User: What chemical problem does this site on Leptotrichiaceae phosphoglycerate mutase pose?

Advisor: It mixes greasy and aromatic side chains with charged groups and exposed loop backbone. A binder must cover the nonpolar surface without stranding polar atoms that water would otherwise satisfy. All structures and binding changes here are a model's predictions, not measurements.

User: The target sequence is: MIVYLVRHGKTKWNLEERIQGWADSPLLPDDKSPEKAAEKLKGIHFDYVCSSDLGRAVETKRRILEILGIENEENEHPEFREVGFGVLEGMPISVLKDEYADLWRRYKTYSEDFVPSDFFEGFESVKDVKTRALGKLNEIKKIYGEDSTILVIAHGSIMSILEHDGKEIDEPAVIIENGGVLKLEI

The starting minibinder, our first parent sequence, is: MNFEEFTAEDLYRLAKALARMAERIRNNDELLEEFHKAVRLYMRILRYLMERGLISREAWRKAR

Predicted structure:
Amino acid sequence: MIVYLVRHGKTKWNLEERIQGWADSPLLPDDKSPEKAAEKLKGIHFDYVCSSDLGRAVETKRRILEILGIENEENEHPEFREVGFGVLEGMPISVLKDEYADLWRRYKTYSEDFVPSDFFEGFESVKDVKTRALGKLNEIKKIYGEDSTILVIAHGSIMSILEHDGKEIDEPAVIIENGGVLKLEI
Amino acid sequence: MNFEEFTAEDLYRLAKALARMAERIRNNDELLEEFHKAVRLYMRILRYLMERGLISREAWRKAR
Repeated sequence: MIVYLVRHGKTKWNLEERIQGWADSPLLPDDKSPEKAAEKLKGIHFDYVCSSDLGRAVETKRRILEILGIENEENEHPEFREVGFGVLEGMPISVLKDEYADLWRRYKTYSEDFVPSDFFEGFESVKDVKTRALGKLNEIKKIYGEDSTILVIAHGSIMSILEHDGKEIDEPAVIIENGGVLKLEI
Repeated sequence: MNFEEFTAEDLYRLAKALARMAERIRNNDELLEEFHKAVRLYMRILRYLMERGLISREAWRKAR
């Protein structure tokens, strides 16, 4: 099964550099990254189109599908949510990048043994993110088959985690830009 | 702040109230400073309780 993952468009909290996770903020109306993602996806046939259930992903899906001329169905899955950051949601990203830089660097090696909720309540482990996301992708594969192609509107950190599944990572992973498109085989 | 003057139950209830307030105000730009302070006070209270064995690690991990 071929999976196209698209990171949602830029939000108010992306601009303000605030941790989002399962919290949500509106898409910036003037940001064109969803439309740029749609241009990259033209000519591809999708057997299934879905998103996470977070508003920024749902609205990005709506804008992309309008350009592609695809009917927008309510195919929204909590299994494709961003990494949950728990108590940190809404706080400046500098809490992770500066105050807890070693923890954040360790997290971005995507070790499944690291339990970040030992440090911050509700901070989701890489193992838990992989379990829910790969579980949903395998359910979709059972329905649509091995030769299917699907589109998923999702989030930066979960997409990076899925991209690096089964790979050794020596340096912290880099997060794809808003509207970025990632192609995976599941 | 001296948390020793409060019962563990009262501190836990206060921490939960701070977390709920923080969640309600995090999208209000006029209350951004209050949001940051509420989150940091919440974290300090729960860390105090966990370090003294007054709440379980499971409860700490599930404080969402």

Binder F35, in helix 2, rests on target G90 and M91. Binder R64 touches target W22, G86 and G122 and pairs with E89. What do F35->Y and R64->Q do?

Advisor: The mutant scores far below the parent sequence and has no reliable pose. Burying a hydroxyl or losing the salt bridge could be responsible.

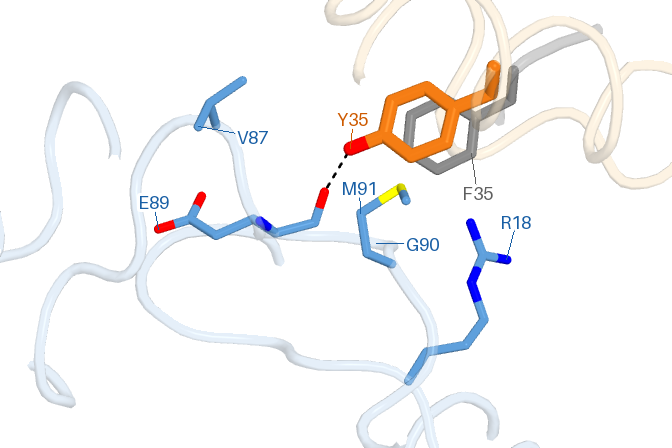
F35->Y near target G90 and M91, with the old side chain gray, the new orange and target residues blue. The close-ups each come from a single predicted structure, whose polar contacts are dashed; the text goes by what most predictions agree on, which may be fewer bonds.

User: Next are Y42->F, M43->R, R57->K and R64->K. Y42 and M43 share target V87, also touching E121 and F120 respectively, while R57 pairs with target D118.

Advisor: Binding is much less likely, by the model, which cannot place the binder confidently. Arginine at 43 plausibly pushes charge into a greasy patch.

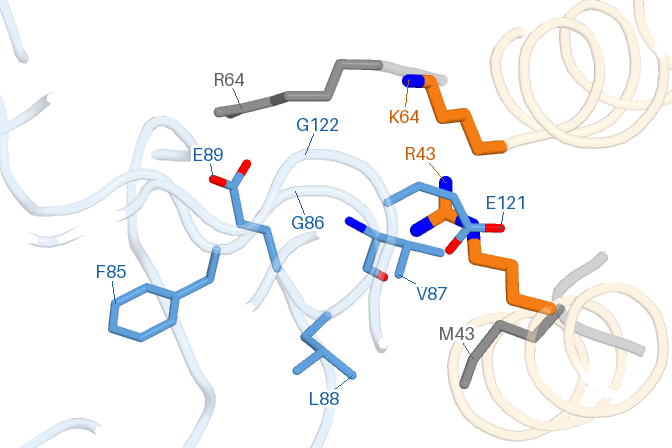
R64->K and M43->R superposed near target V87, E89 and E121.

User: What about D29->S with R57->K? Loop residue D29 pairs with target K12 but lies near the like-charged E16.

Advisor: This scores below the parent sequence. S29 has no lasting contact and K57 only grazes target D118, so the lost salt bridges probably outweigh any relief from repulsion.

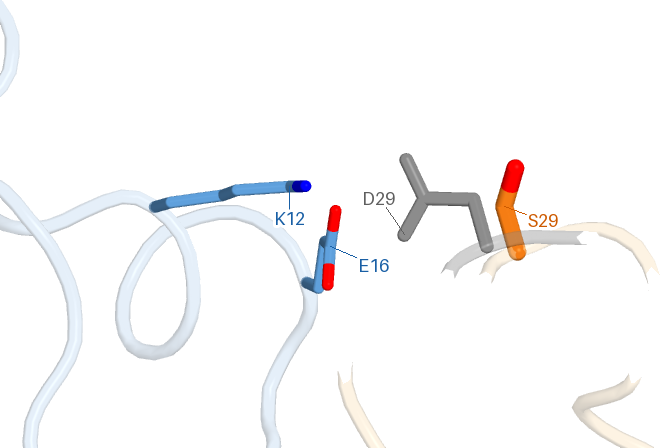
D29->S beside target K12 and E16.

User: And M43->Q with R47->L, where R47 brushes target F119?

Advisor: They are predicted to destabilize the complex greatly, leaving its geometry uncertain. Glutamine is about methionine's size, so its polarity may be the trouble.

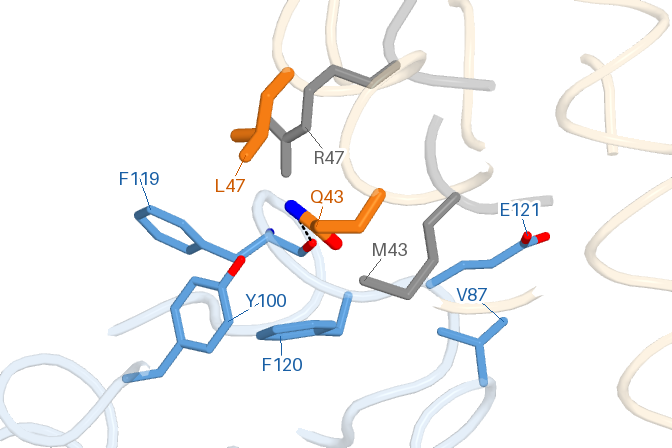
M43->Q and R47->L near target V87, F119 and F120.

User: Consider R26->Q, N27->D and R61->K. R26 and N27 lie against target W13, hydrogen-bonding to R18 and W13 respectively. R61 touches target S117 and pairs with D118.

Advisor: The mutant is far less likely to bind, by the model. No dependable pose emerges, and the three effects cannot be separated.

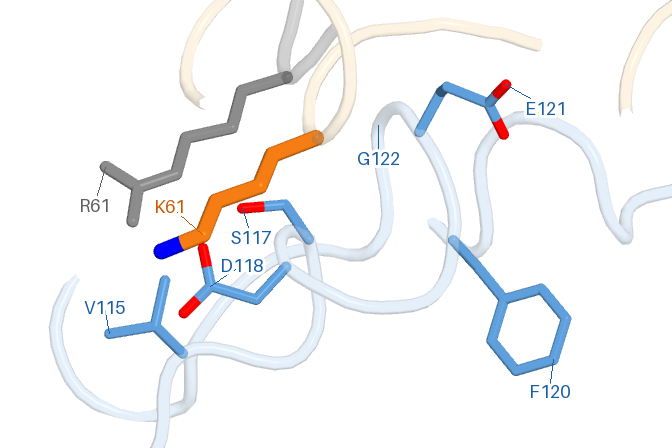
R61->K superposed near target S117 and D118.

User: How do R26->G, Y42->L and L46->M fare? L46 skims target E121.

Advisor: They score far below the parent sequence, with no trustworthy placement. Removing the arginine side chain and tyrosine ring probably strips packing from both ends of the site.

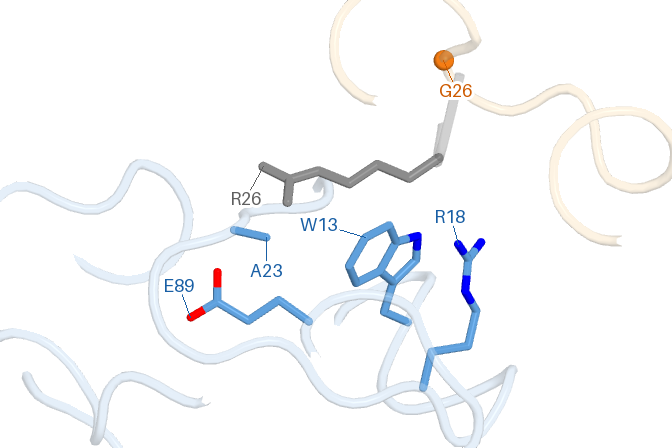
R26->G superposed near target W13 and R18.

User: Take L46->S and M50->Q, in helix 2. M50 has no regular target partner.

Advisor: These are predicted to stabilize the complex, making this the new parent sequence. Q50 hydrogen-bonds to the backbone of target D118, which methionine's side chain could hardly do, and S46 grazes F119. The binder shifts, pairing its K16 with target E121. Polar groups seem to suit this exposed backbone.

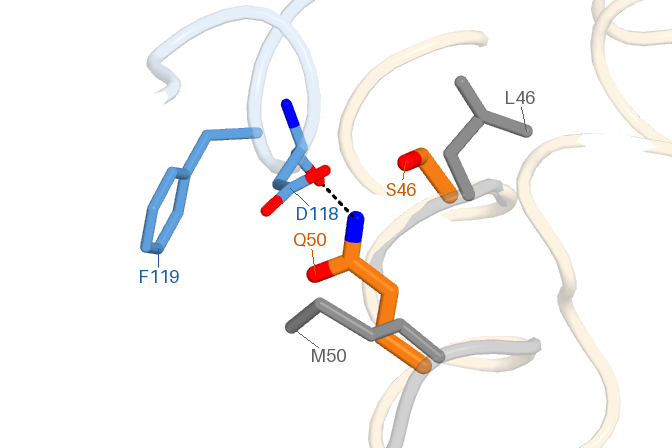
M50->Q and L46->S superposed near target D118 and F119.

User: Now K16->R, R26->K, H36->K and R40->E. R26 currently pairs with target E89, H36 rests on target M91, and R40 pairs with target E99.

Advisor: The score falls far below the parent's, and the pose is unresolved. Reversing the charge facing target E99 is a likely contributor.

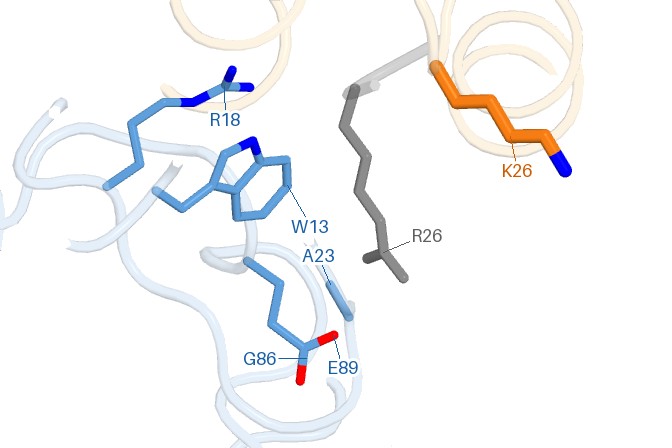
R26->K superposed near target W13, R18 and E89.

User: What of E5->D, F35->L and L54->E? Only F35 has steady contacts, with target G90 and M91.

Advisor: The model finds binding much less likely and settles on no pose. Leucine may cover that surface less well than a flat ring, though the other mutations could disturb the fold.

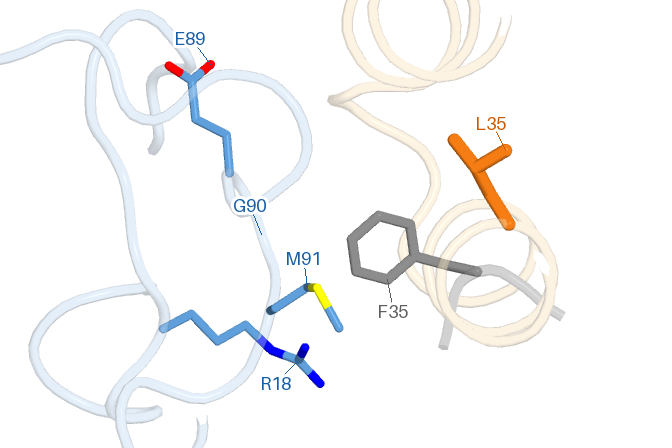
F35->L near target G90 and M91.

User: Then come F6->Y, M21->E and L32->Y. Only L32, in helix 2, reaches the target, just brushing R18.

Advisor: This mutant scores above the parent sequence and replaces it. Y32 lies against target R18, while Y6 and E21 stay off the interface. An aromatic ring suits arginine's flat, charged group, a plausible but unisolated source of the gain.

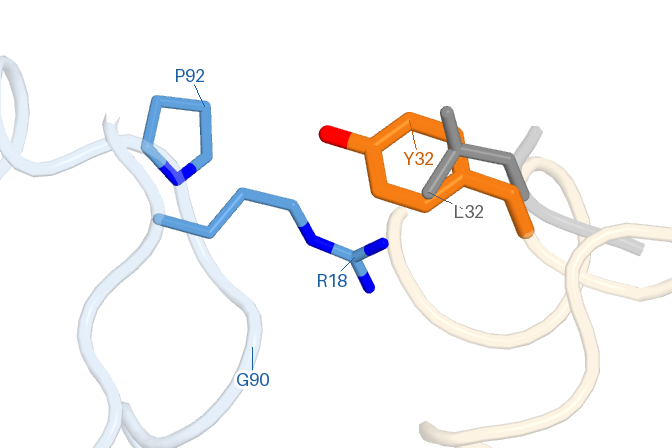
L32->Y near target R18, G90 and P92.

User: How about R26->H, R40->V, R47->S and Q50->K? R47 now skims target Y100, and Q50 also touches target F119.

Advisor: A large destabilization is predicted. H26 still covers target W13 but loses the E89 salt bridge, V40 leaves the interface, and S47 barely reaches Y100. K50 keeps F119 without the backbone hydrogen bond. The lost polar links probably add up.

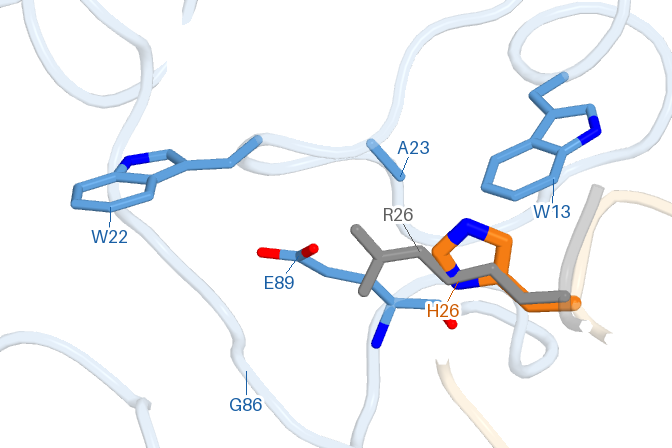
R26->H near target W13, A23 and E89.

User: And H36->N, S46->L, Q50->E and I55->Y? S46 now hydrogen-bonds to the backbone of target F119, and I55 brushes target D118.

Advisor: The mutant scores about level with the parent sequence, which stays. N36 keeps target M91, and L46 leans on F119. Positions 46 and 50 lose their backbone bonds, but Y55 and Y42 gain bonds to the same stretch, perhaps compensating.

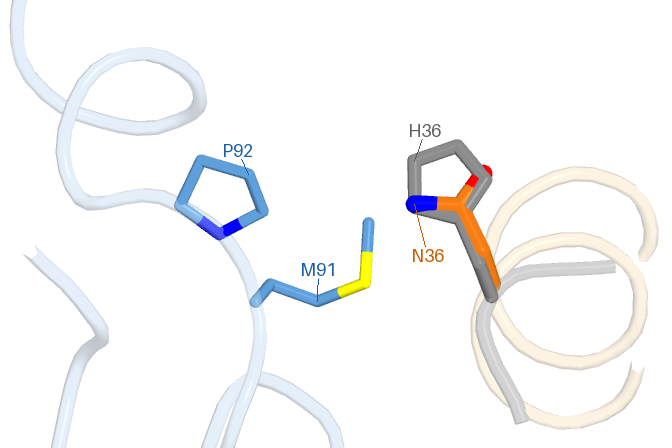
H36->N beside target M91 and P92.

User: Consider N27->D, E30->A, H36->Q and R47->V. N27 touches target W13 and D24, E30 has no steady partner, H36 rests on M91, and R47 skims Y100.

Advisor: Binding is more likely, by the model, so all four enter the parent sequence. V47 nestles against target Y100 and F120, and Q36 spans M91 and P92. D27 only grazes W13, and A30 stays clear. Better nonpolar packing may explain the gain. D27 also appeared in a poor mutant, so context matters.

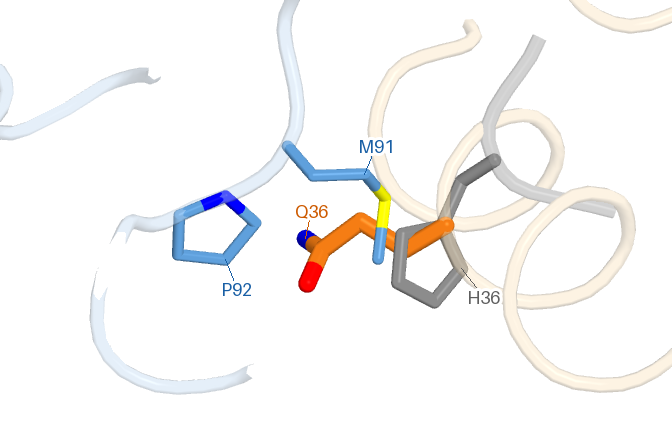
H36->Q beside target M91 and P92.

User: Next, R26->A, Y42->R and R57->F. R26 now covers target W13 and G90, Y42 touches V87 and F120 and hydrogen-bonds to E121, and R57 pairs with D118.

Advisor: These score far below the parent sequence. R42 gains a salt bridge to target E121 but leaves F120, while A26 and F57 hardly touch the target. The new charge pair apparently cannot repay those losses.

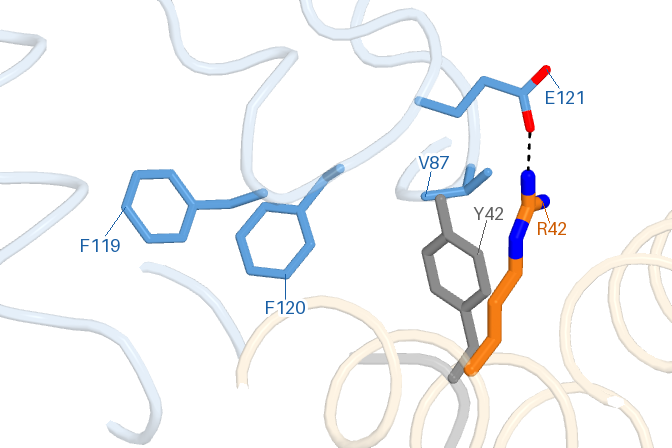
Y42->R near target V87, F120 and E121.

User: What about A19->F, M43->Y and R57->N? A19, in helix 1, meets target V87, and M43 sits among target L88, V95, Y100 and F120.

Advisor: They are predicted to destabilize the complex strongly. F19 spreads onto target G86 and E121, but Y43 loses L88 and V95, and N57 cannot form the salt bridge. Rigid rings may fit worse than small alanine and flexible methionine.

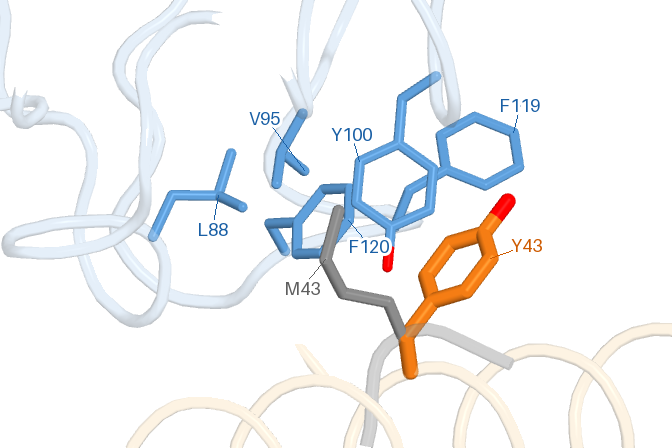
M43->Y among target L88, V95, Y100 and F120.

User: And Y32->D, V39->W and R40->N? Y32 contacts target R18, P92 and the G90 backbone. V39 and R40 rest on target M91, with R40 also pairing with E99.

Advisor: By the model, this mutant is far less likely to bind, and it lacks a credible pose. Tryptophan may crowd target M91, while the other mutations remove a ring and a charge partner.

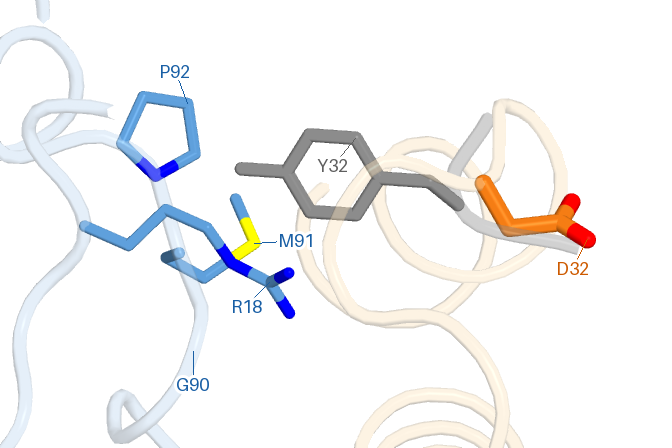
Y32->D superposed near target R18, G90 and P92.

User: What do Q36->F and V39->I do? Both old residues touch target M91, and Q36 also reaches P92.

Advisor: The pair scores below the parent sequence. F36 trades target M91 for V95, and I39 adds V87 and L88, but Y32 loses its backbone bond and R40 comes off M91. Extra bulk may displace these neighbors.

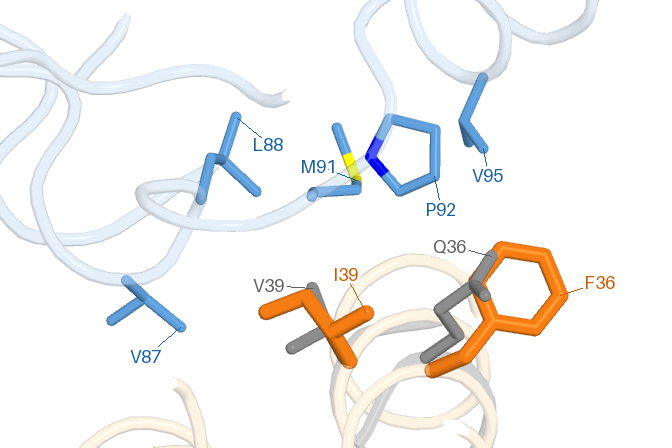
V39->I and Q36->F near target V87, M91, P92 and V95.

User: Which design comes out best, and what does this target want?

Advisor: The mutant that introduced Q36 and V47 scores far above the start, with a confidently predicted interface: MNFEEYTAEDLYRLAKALAREAERIRDNDALYEEFQKAVRLYMRISVYLQERGLISREAWRKAR

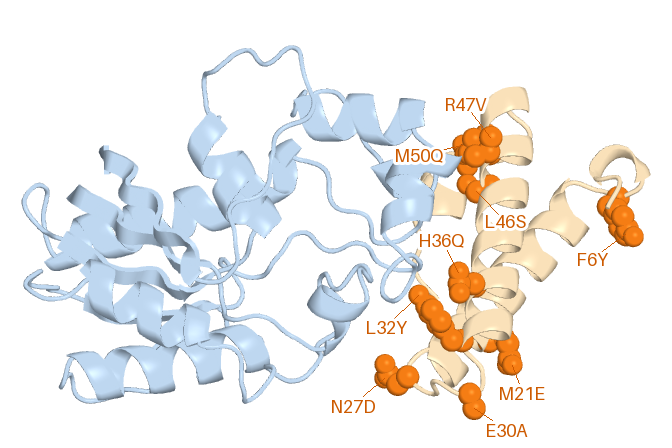
The final complex, with the target pale blue, the binder pale orange and side chains that differ from the start as orange spheres.

The predictions favor a closely fitted nonpolar center on helix 2: F35 and compact V39 on target M91, flexible M43 among target L88, V95, Y100 and F120, and small V47 alongside. Around it, they favor tyrosines at 32 and 42 that both pack and hydrogen-bond, glutamine at 36, and polar S46 and Q50 for the target's backbone at F119 and D118, though other bonds may substitute there.

At the rim, they favor binder R26 against target W13, and complementary charges: binder K16 to target E121, D29 to K12 and R18, R40 to E99, and R57 and R61 to D118. They disfavor polar replacements at 43, added bulk at 39, swapping out F35 or Y42, and losing the arginines at 26, 40 or 57. Because the mutations came in groups, each single-position preference remains an inference.